# A nanobody against a Sphingomonas PqqD family protein

A helical glutamate stands out on this PqqD family protein from Sphingomonas, drawing hydrogen bonds from both side chains and backbone in the starting nanobody's CDR2 loop.

Target sequence: MSATYRRTAATMSTDVGDDVVALQADRGFAYGMEEVTATVWRLLEEPRGIDDLVARLTSEYEVDDAQCRAEVVALLEQMTSEGLVEEVR

Starting nanobody (VHH): QVQLQESGGGLVQPGGSLRLSCAASGFTLSSYTMSWVRQAPGEGREWVSTITWASATPYYADSVKGRFTIARDNVKNTLYLLMDSLKSDDTAVYYCARLDPLKGRYDYWGQGTQVTVSS

Here is the predicted structure of the unmutated complex.
């Protein structure tokens, strides 16, 4: 079982076309997310584990499972460092 | 400006070893997730390995696990791919690439370095 992630309560977002704009209220920063990153963000409308994210992304994109996992982990690390998502404890 | 420059390729016999380097300029290497991707003649690009920026966690394609090692040297701002037990199937141009976290895709690529494994 991989760790589960969710959007932080301080983050609000809206769709702008195919993209997402998220505001992290505690830091006062806005983030533009596109393509794969926007897809990951939308999937986190509900808390999800890495395995679930990988399964959904590999169904949408033709990418190897191991590559997808590496990239998902990397994106989650970035989103966590920016205060957009958090690991569910 | 962001630049990535690969080096260290060459001709090697099966079972041999090579170390590829990717010198980064215009950005701090350890602030980005970095990957090696290869392309054999007449084929599409094949992901080889990734090192995540924060935890420096390495990931490998099944075809190279146990034979290749990704590493970075933050002092030299350089990414490495240490390749052991090379096979003819490893013959390709090897590229390093930087992951753009806002798009979830690679935004900068090097020019590539040729690795040729032949008996």
């Amino acid at each position: 079982m991989s760790a589960t992630y969710r959007r932080t309560a301080a983050t609000m977002s809206t769709d702008v076309g195919d993209d997402v704009v998220a505001l992290q209220a505690d830091r006062g920063f806005a983030y533009g997310m596109e393509e794969v990153t926007a897809t990951v963000w939308r999937l986190l409308e509900e808390p999800r584990g890495i395995d679930d994210l990988v399964a959904r992304l590999t169904s949408e994109y033709e990418v190897d499972d191991a590559q997808c996992r590496a990239e998902v982990v990397a994106l989650l690390e970035q989103m966590t460092s920016e205060g957009l998502v958090e690991e569910v404890r | 400006q962001v630049q990535l420059q690969e080096s260290g390729g060459g001709l090697v016999q099966p079972g041999g070893s090579l170390r590829l380097s990717c010198a980064a300029s215009g950005f701090t290497l350890s602030s980005y997730t970095m990957s090696w991707v290869r392309q054999a003649p007449g084929e599409g690009r094949e992901w080889v390995s990734t090192i995540t920026w924060a935890s420096a966690t390495p990931y490998y394609a099944d075809s190279v696990k146990g034979r290749f090692t990704i590493a970075r040297d933050n002092v030299k701002n350089t990414l490495y791919l240490l390749m052991d037990s090379l096979k003819s199937d490893d013959t390709a141009v090897y590229y390093c690439a930087r992951l753009d976290p806002l798009k979830g895709r690679y935004d900068y690529w090097g020019q590539g370095t040729q690795v040729t494994v032949s008996s």

That glutamate is Glu77, with each chain numbered sequentially rather than by an antibody scheme. The binder's CDR2 lies along its helix, from target Arg69 to Ser81, while CDR3 reaches both this helix and the target segment from Glu34 to Thr37.

All structures here are predicted, and every change in binding is computed from them rather than measured. Each round applies its replacements to the running best.

## Round 1: A54K and L102Y

With A54K in CDR2 and L102Y in CDR3, the design scores above the start and becomes the running best. Lys54 meets target Glu77 just as alanine does. Tyr102 keeps leucine's backbone pairing with target Glu34, drops the bond to Thr37, and settles against Tyr31, Met33, Leu75, Gln78, Met79, Glu82 and Leu84. Binder Thr52 loses its hydrogen bond to Glu77. Filling this largely hydrophobic pocket is the likely benefit, though neither replacement is tested alone.

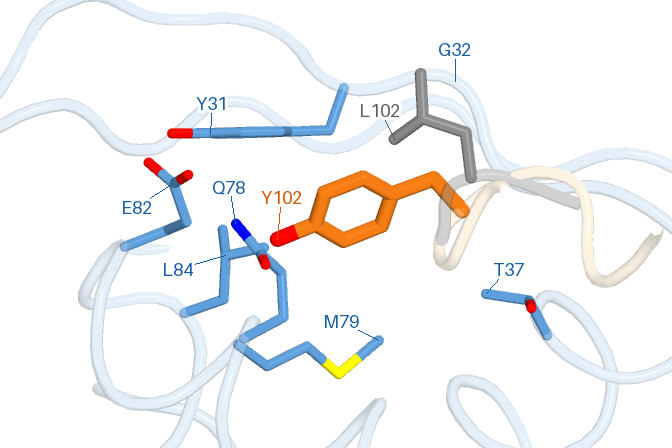
L102Y among target Tyr31, Gln78, Met79, Glu82 and Leu84, with the old side chain gray, the new one orange and target residues blue. Throughout, dashed lines are the polar contacts of just the one model drawn; the text goes by what most predictions agree on, which may be fewer bonds.

## Round 2: S55N and K103Y

Pairing S55N in CDR2 with K103Y in CDR3 is predicted to be severely damaging, and neither is kept. In the running best, Ser55 hydrogen-bonds to target Glu77 and Lys103 forms a salt bridge with target Glu34. The variant cannot be placed reliably on the target, so its contacts are unknown. Removing the positive charge may contribute.

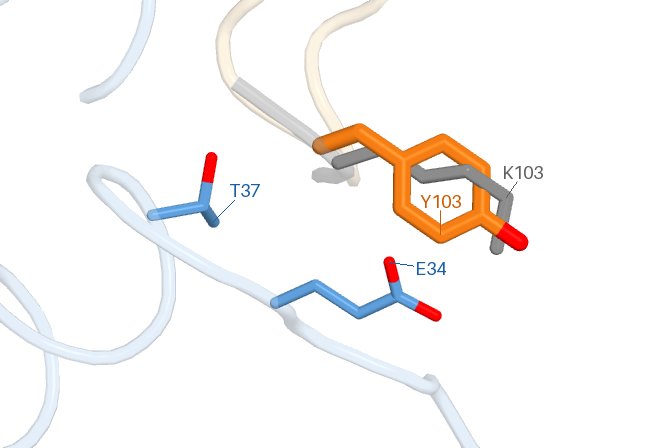
K103Y beside target Glu34 and Thr37.

## Round 3: L99Y

L99Y in CDR3 is expected to give a stronger binder and is carried forward. Leucine only grazes target Glu71, whereas tyrosine rests against Glu71 and Ala74. Binder Thr52 and Pro101 also gain contact with target Val73 and Leu75, respectively, and binder Ser55 adds a backbone hydrogen bond to Glu77. The larger ring plausibly fills a gap and helps seat both loops on the helix.

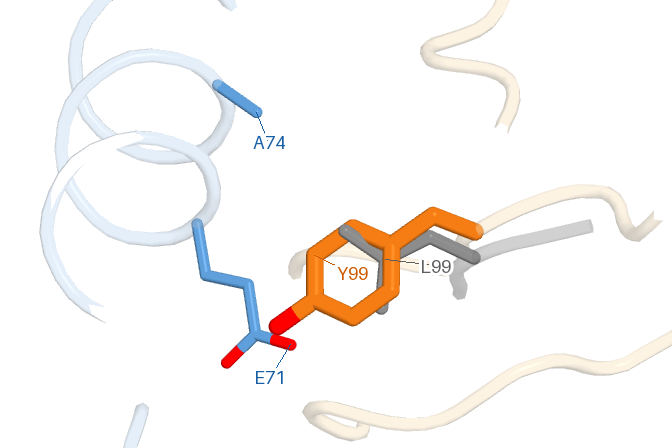
L99Y beside target Glu71 and Ala74.

## Round 4: Y99H

Y99H scores far below the running best, so Tyr99 stays. Histidine scarcely reaches target Glu71 and no longer meets Ala74. The binder's contacts from Thr52 to target Val73 and from Pro101 to target Leu75 disappear, although its Trp53 gains a hydrogen bond to the Ala74 backbone. A smaller, more polar ring seems unable to fill the space as tyrosine does.

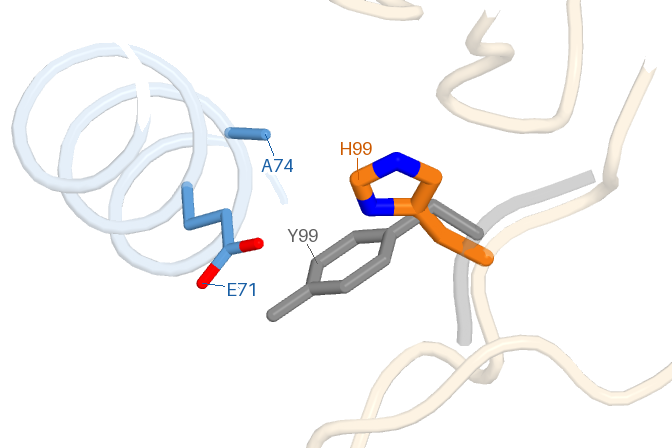
Y99H beside target Glu71 and Ala74.

## Round 5: W53D and K54R

The CDR2 variant with W53D and K54R is expected to be a much weaker binder and is set aside. Trp53 lies across target Glu77, Gln78 and Ser81, while the Lys54 backbone bonds to Glu77. No dependable model of the new complex emerges. Trading a broad ring for a short acid near a glutamate could cost packing and add repulsion, but arginine's share is unknown.

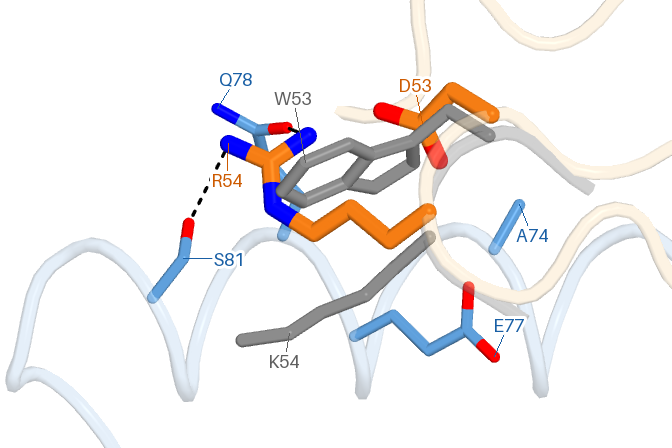
W53D and K54R near target Ala74, Glu77, Gln78 and Ser81.

## Round 6: Y106K

Y106K in CDR3 is predicted to be damaging and is dropped. Tyr106 only brushes target Gln67 and Glu71, while lysine forms a salt bridge with Glu71, and binder Gly104 gains a backbone bond to target Thr37. However, the contacts that binder Thr52, Ser55 and Pro101 acquire in round 3 are lost. The new charge pair may come at the price of a poorer fit along the helix.

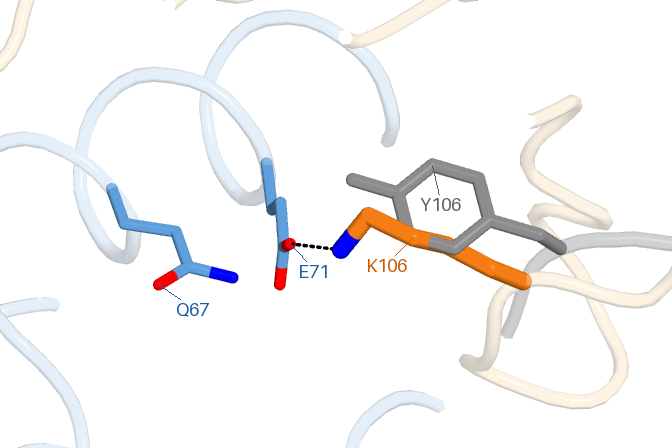
Y106K near target Gln67 and Glu71.

## Round 7: S55A and Y59P

Together, S55A and Y59P in CDR2 score far below the running best, which stands. Ser55 hydrogen-bonds to target Glu77, and Tyr59 covers target Arg69 and Ala70. The variant's position is too uncertain to assign contacts. Alanine lacks serine's hydroxyl, and proline removes both an aromatic ring and a backbone NH, so either could be responsible.

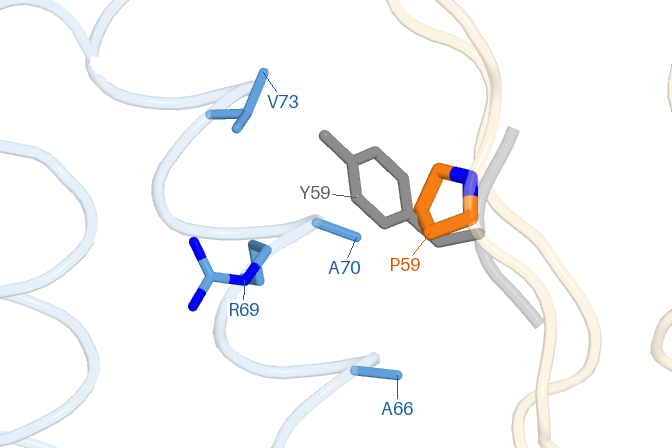
Y59P beside target Ala66, Arg69, Ala70 and Val73.

## Round 8: S55N

On its own, S55N is predicted to be tolerated, scoring about level with the running best, which keeps serine. Asparagine still hydrogen-bonds to target Glu77 and exchanges serine's backbone bond for packing against that residue. Either small polar side chain appears to serve, which points to K103Y, or the combination, as the trouble in round 2.

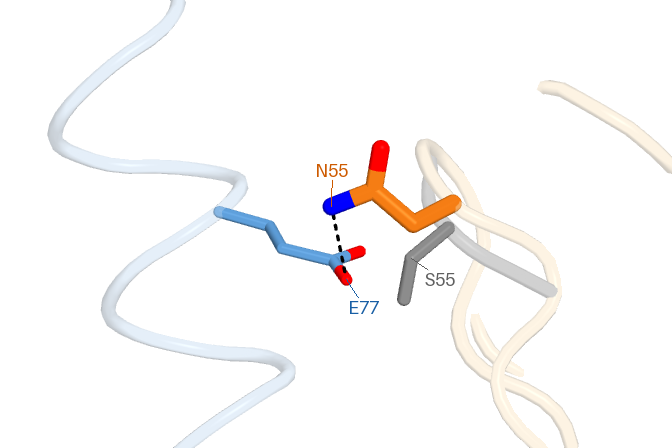
S55N beside target Glu77.

## Round 9: K103E

K103E in CDR3 is expected to make a weaker binder, so lysine remains. Lys103 leans on target Glu34 and forms a salt bridge with it. Glutamate instead brings a negative charge close to that acid, and the switch from attraction to repulsion is the probable cost.

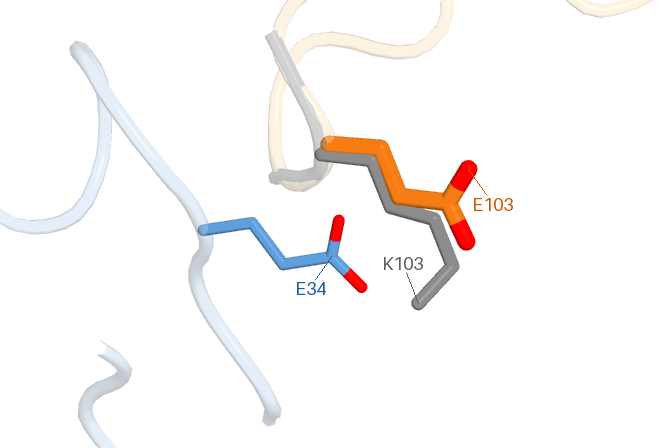
K103E beside target Glu34.

## Round 10: P101V

P101V in CDR3 is predicted to be advantageous and joins the running best. Valine preserves proline's backbone hydrogen bond to target Thr37 and its packing against Leu75 and Gln78, and also reaches Ala74. Binder Trp53 gains a hydrogen bond to the Ala74 backbone. The branched side chain seems to match this nonpolar patch more closely than proline's ring.

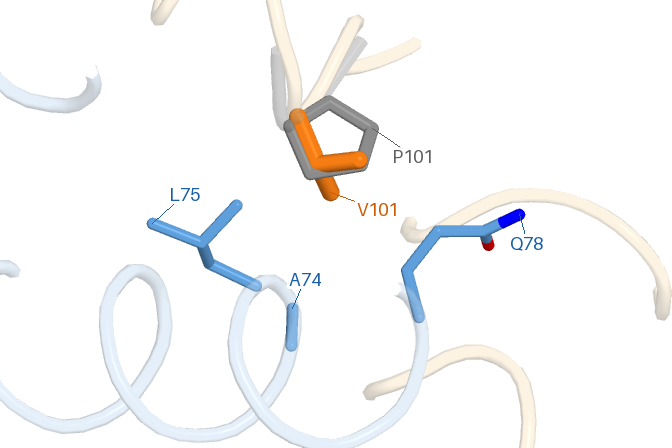
P101V beside target Ala74, Leu75 and Gln78.

## Round 11: Y59W and Y102N

Combining Y59W in CDR2 with Y102N in CDR3 gives a design that scores far below the running best, and both tyrosines stay. Tyr59 rests on target Arg69 and Ala70, while Tyr102 fills the pocket and by now hydrogen-bonds to target Glu82. The variant has no trustworthy bound arrangement. Asparagine is probably too small and polar for the pocket, though tryptophan's bulk could also matter.

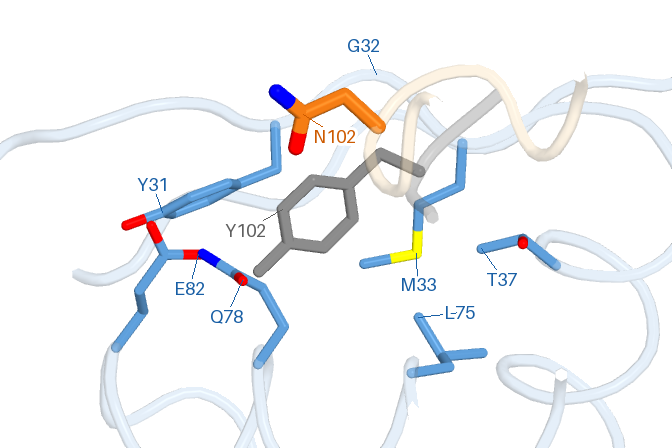
Y102N, laid onto the earlier design's pose, with target Tyr31, Met33, Leu75, Gln78 and Glu82.

## Round 12: G104E

G104E in CDR3 is predicted to be highly damaging and is discarded. Glycine skims target residues Glu34 to Thr37. Glutamate hydrogen-bonds to Thr37 and the Val36 backbone and presses against Val36, but sits near the like charge of Glu35. Binder Trp47 and Lys103 lose packing against target Asp64 and Glu34, respectively, and binder Trp53 loses its bond to Ala74. Repulsion and crowding apparently outweigh the added bonds.

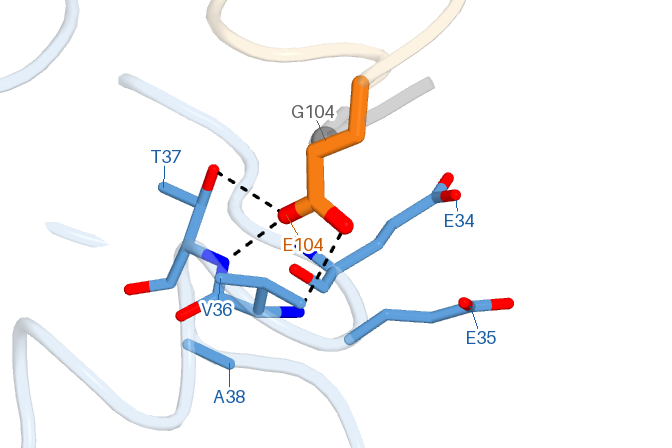
G104E beside target Glu34, Glu35, Val36 and Thr37.

## Round 13: K103F

With K103F, the design scores below the running best, and lysine is retained. Phenylalanine still lies against target Glu34 but cannot form the salt bridge, and new packing between binder Trp53 and target Ala74 does not compensate. Alongside K103E, this suggests that positive charge matters here beyond contact alone.

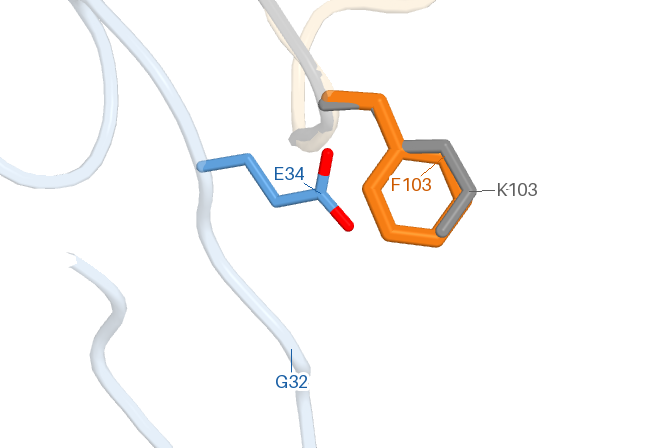
K103F beside target Gly32 and Glu34.

## Round 14: W53Y and Y99L

A design carrying W53Y in CDR2 and Y99L in CDR3 is expected to be a weaker binder and is not adopted. Tyr53 still meets target Glu77 and Gln78, but hydrogen-bonds to Ser81 in place of Gln78 and the Ala74 backbone. Leu99, like tyrosine here, contacts target Glu71. Binder Tyr102 gains a backbone bond to target Thr37, while framework Trp47 leaves target Asp64. Both smaller side chains may fit less well, and round 3 supports a cost at position 99.

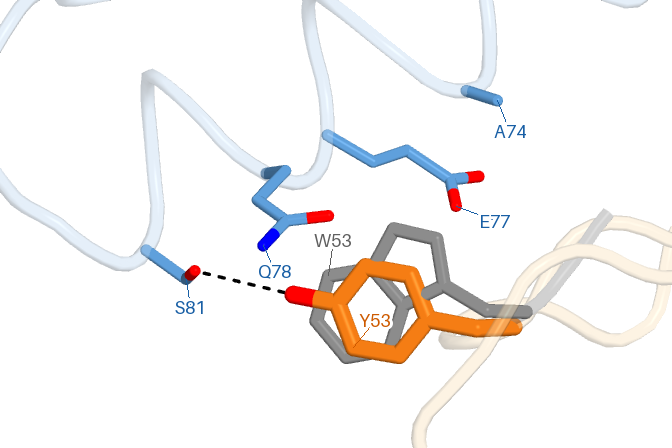
W53Y beside target Ala74, Glu77, Gln78 and Ser81.

## Round 15: K54T and Y102L

K54T in CDR2 with Y102L in CDR3 scores far below the running best, which is unchanged. Thr54 touches target Glu77 without lysine's backbone bond, and binder Trp53 loses its hold on Ala74 and Glu77. Leu102 makes backbone bonds to target Glu34 and Thr37 but gives up all of tyrosine's pocket contacts. The vacated pocket is a likely cause, though it cannot be separated from the losses in CDR2.

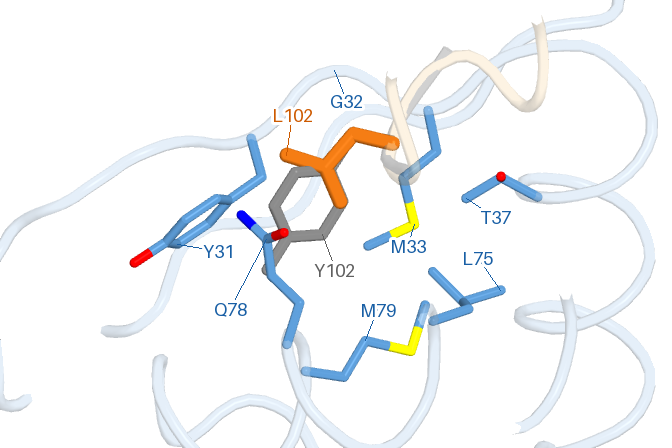
Y102L with target Tyr31, Met33, Thr37, Leu75, Gln78 and Met79.

## Round 16: Y102P and R105G

The CDR3 replacements Y102P and R105G are predicted to be damaging as a pair and go no further. Proline keeps the backbone link to target Glu34 but, of the pocket residues, meets only Tyr31. Glycine forfeits arginine's salt bridges with target Glu34 and Glu35, and binder Trp53, Val101 and Lys103 also shed contacts. Lost packing and lost charge pairing could both contribute. The contacts do not explain why the drop is smaller than in round 15.

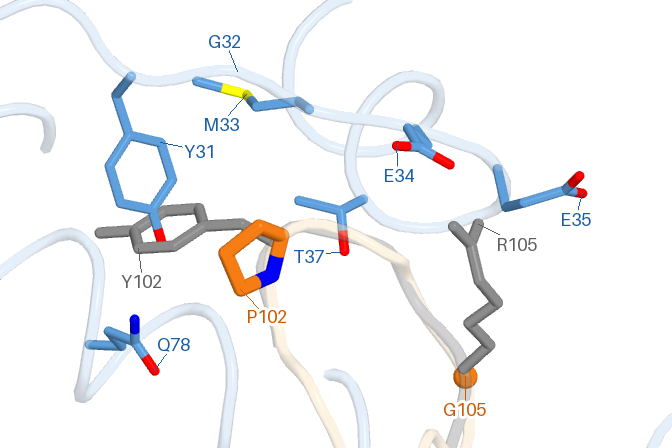
Y102P and R105G with target Tyr31, Met33, Glu34, Glu35 and Gln78.

## Round 17: Y102W and Y106N

The CDR3 replacements Y102W and Y106N are expected to yield a stronger binder, and both enter the running best. Tryptophan keeps the backbone pairing with target Glu34 and occupies the same pocket, though without tyrosine's contact with Leu75 or hydrogen bond to Glu82. Asn106 makes no lasting contact where tyrosine lightly touches target Gln67 and Glu71. The larger ring at 102 may bury more nonpolar surface, but the contacts show no clear gain and neither replacement is isolated.

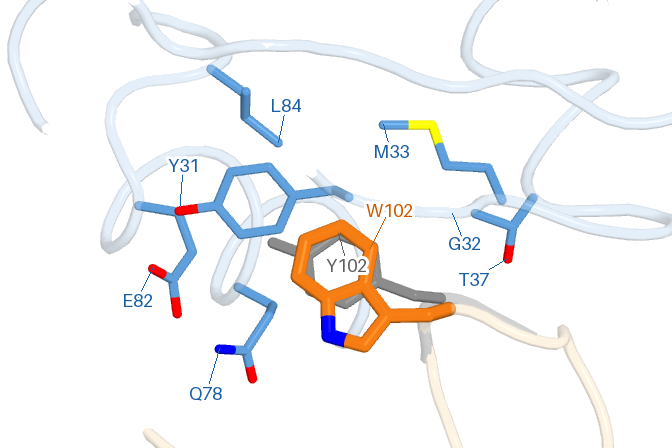
Y102W among target Tyr31, Met33, Gln78, Glu82 and Leu84.

## Round 18: T52H and W53T

Introducing T52H and W53T into CDR2 is predicted to be damaging, and neither is retained. His52 extends threonine's contact with target Ala74 to Ala70 and Val73 and hydrogen-bonds to the Ala70 backbone. Thr53, however, keeps none of tryptophan's steady contacts with the helix, and binder Lys54 and Ser55 let go of target Glu77. This suggests that the large ring helps hold the loop in place, although histidine could also displace it.

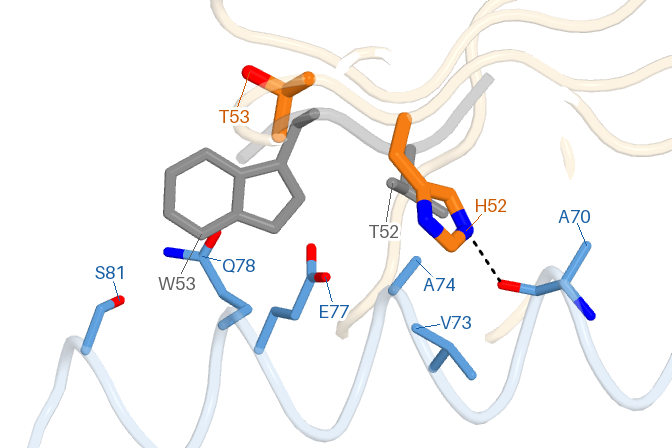
T52H and W53T along target Ala70, Val73, Ala74, Glu77, Gln78 and Ser81.

## Round 19: T52V

T52V in CDR2 is predicted to be tolerated, with essentially no change, and the running best keeps threonine. Thr52 rests on target Ala74, and the similarly shaped valine also touches Val73 and Glu77. The hydroxyl appears dispensable at this stage, and the added contacts bring no evident benefit.

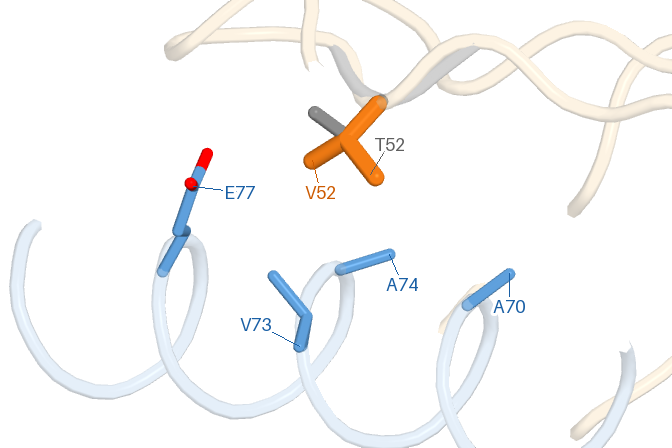
T52V beside target Ala70, Val73, Ala74 and Glu77.

## The final design and what the target favors

The overall best is the design from round 17, carrying A54K, L99Y, P101V, L102W and Y106N relative to the start. It scores far above the starting nanobody, and its interface is predicted with confidence.

Final nanobody: QVQLQESGGGLVQPGGSLRLSCAASGFTLSSYTMSWVRQAPGEGREWVSTITWKSATPYYADSVKGRFTIARDNVKNTLYLLMDSLKSDDTAVYYCARYDVWKGRNDYWGQGTQVTVSS

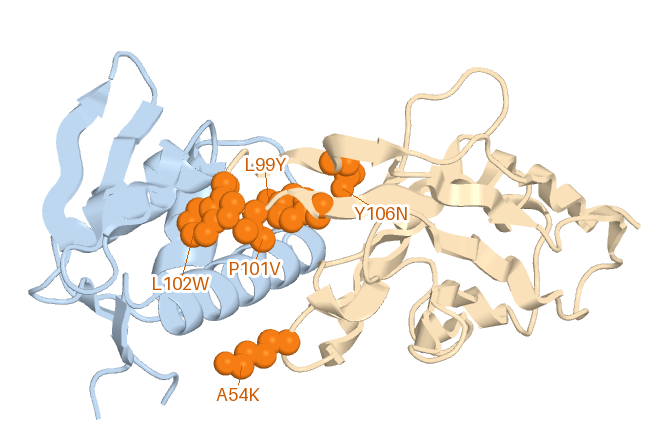
The whole final complex, with the target pale blue, the binder pale orange and side chains that differ from the start as orange spheres.

The predictions favor a large aromatic side chain at binder position 102, in the pocket lined by target Tyr31, Met33, Gln78, Met79, Glu82 and Leu84, with its backbone paired to Glu34. Tyrosine and tryptophan both suit it, while every design that shrinks this residue scores lower, although each change here comes with a second replacement. The cleanest evidence is for binder Tyr99 against target Glu71 and binder Val101 against target Ala74, Leu75 and Gln78, each predicted to be advantageous alone.

Along the target helix, the models favor keeping the binder's broad Trp53 ring and its Tyr59, though these too are changed only in pairs. Target Glu77 is served by the backbone of binder position 54 and a small hydrogen-bonding residue, serine or asparagine, at 55. Position 52 accepts a small branched side chain, either threonine or valine.

Opposite the target's acidic Glu34 and Glu35, the favored binder pattern is Lys103, Gly104 and Arg105. Lysine scores above both single replacements tried, although the final model shows it only packing against Glu34, with arginine supplying the salt bridges.

The predictions argue against acids at binder positions 103 and 104, histidine or leucine at 99, and small side chains at 53 and 102. They also disfavor a new salt bridge or hydrogen bond that comes with lost contacts elsewhere along the helix, as with Y106K and G104E.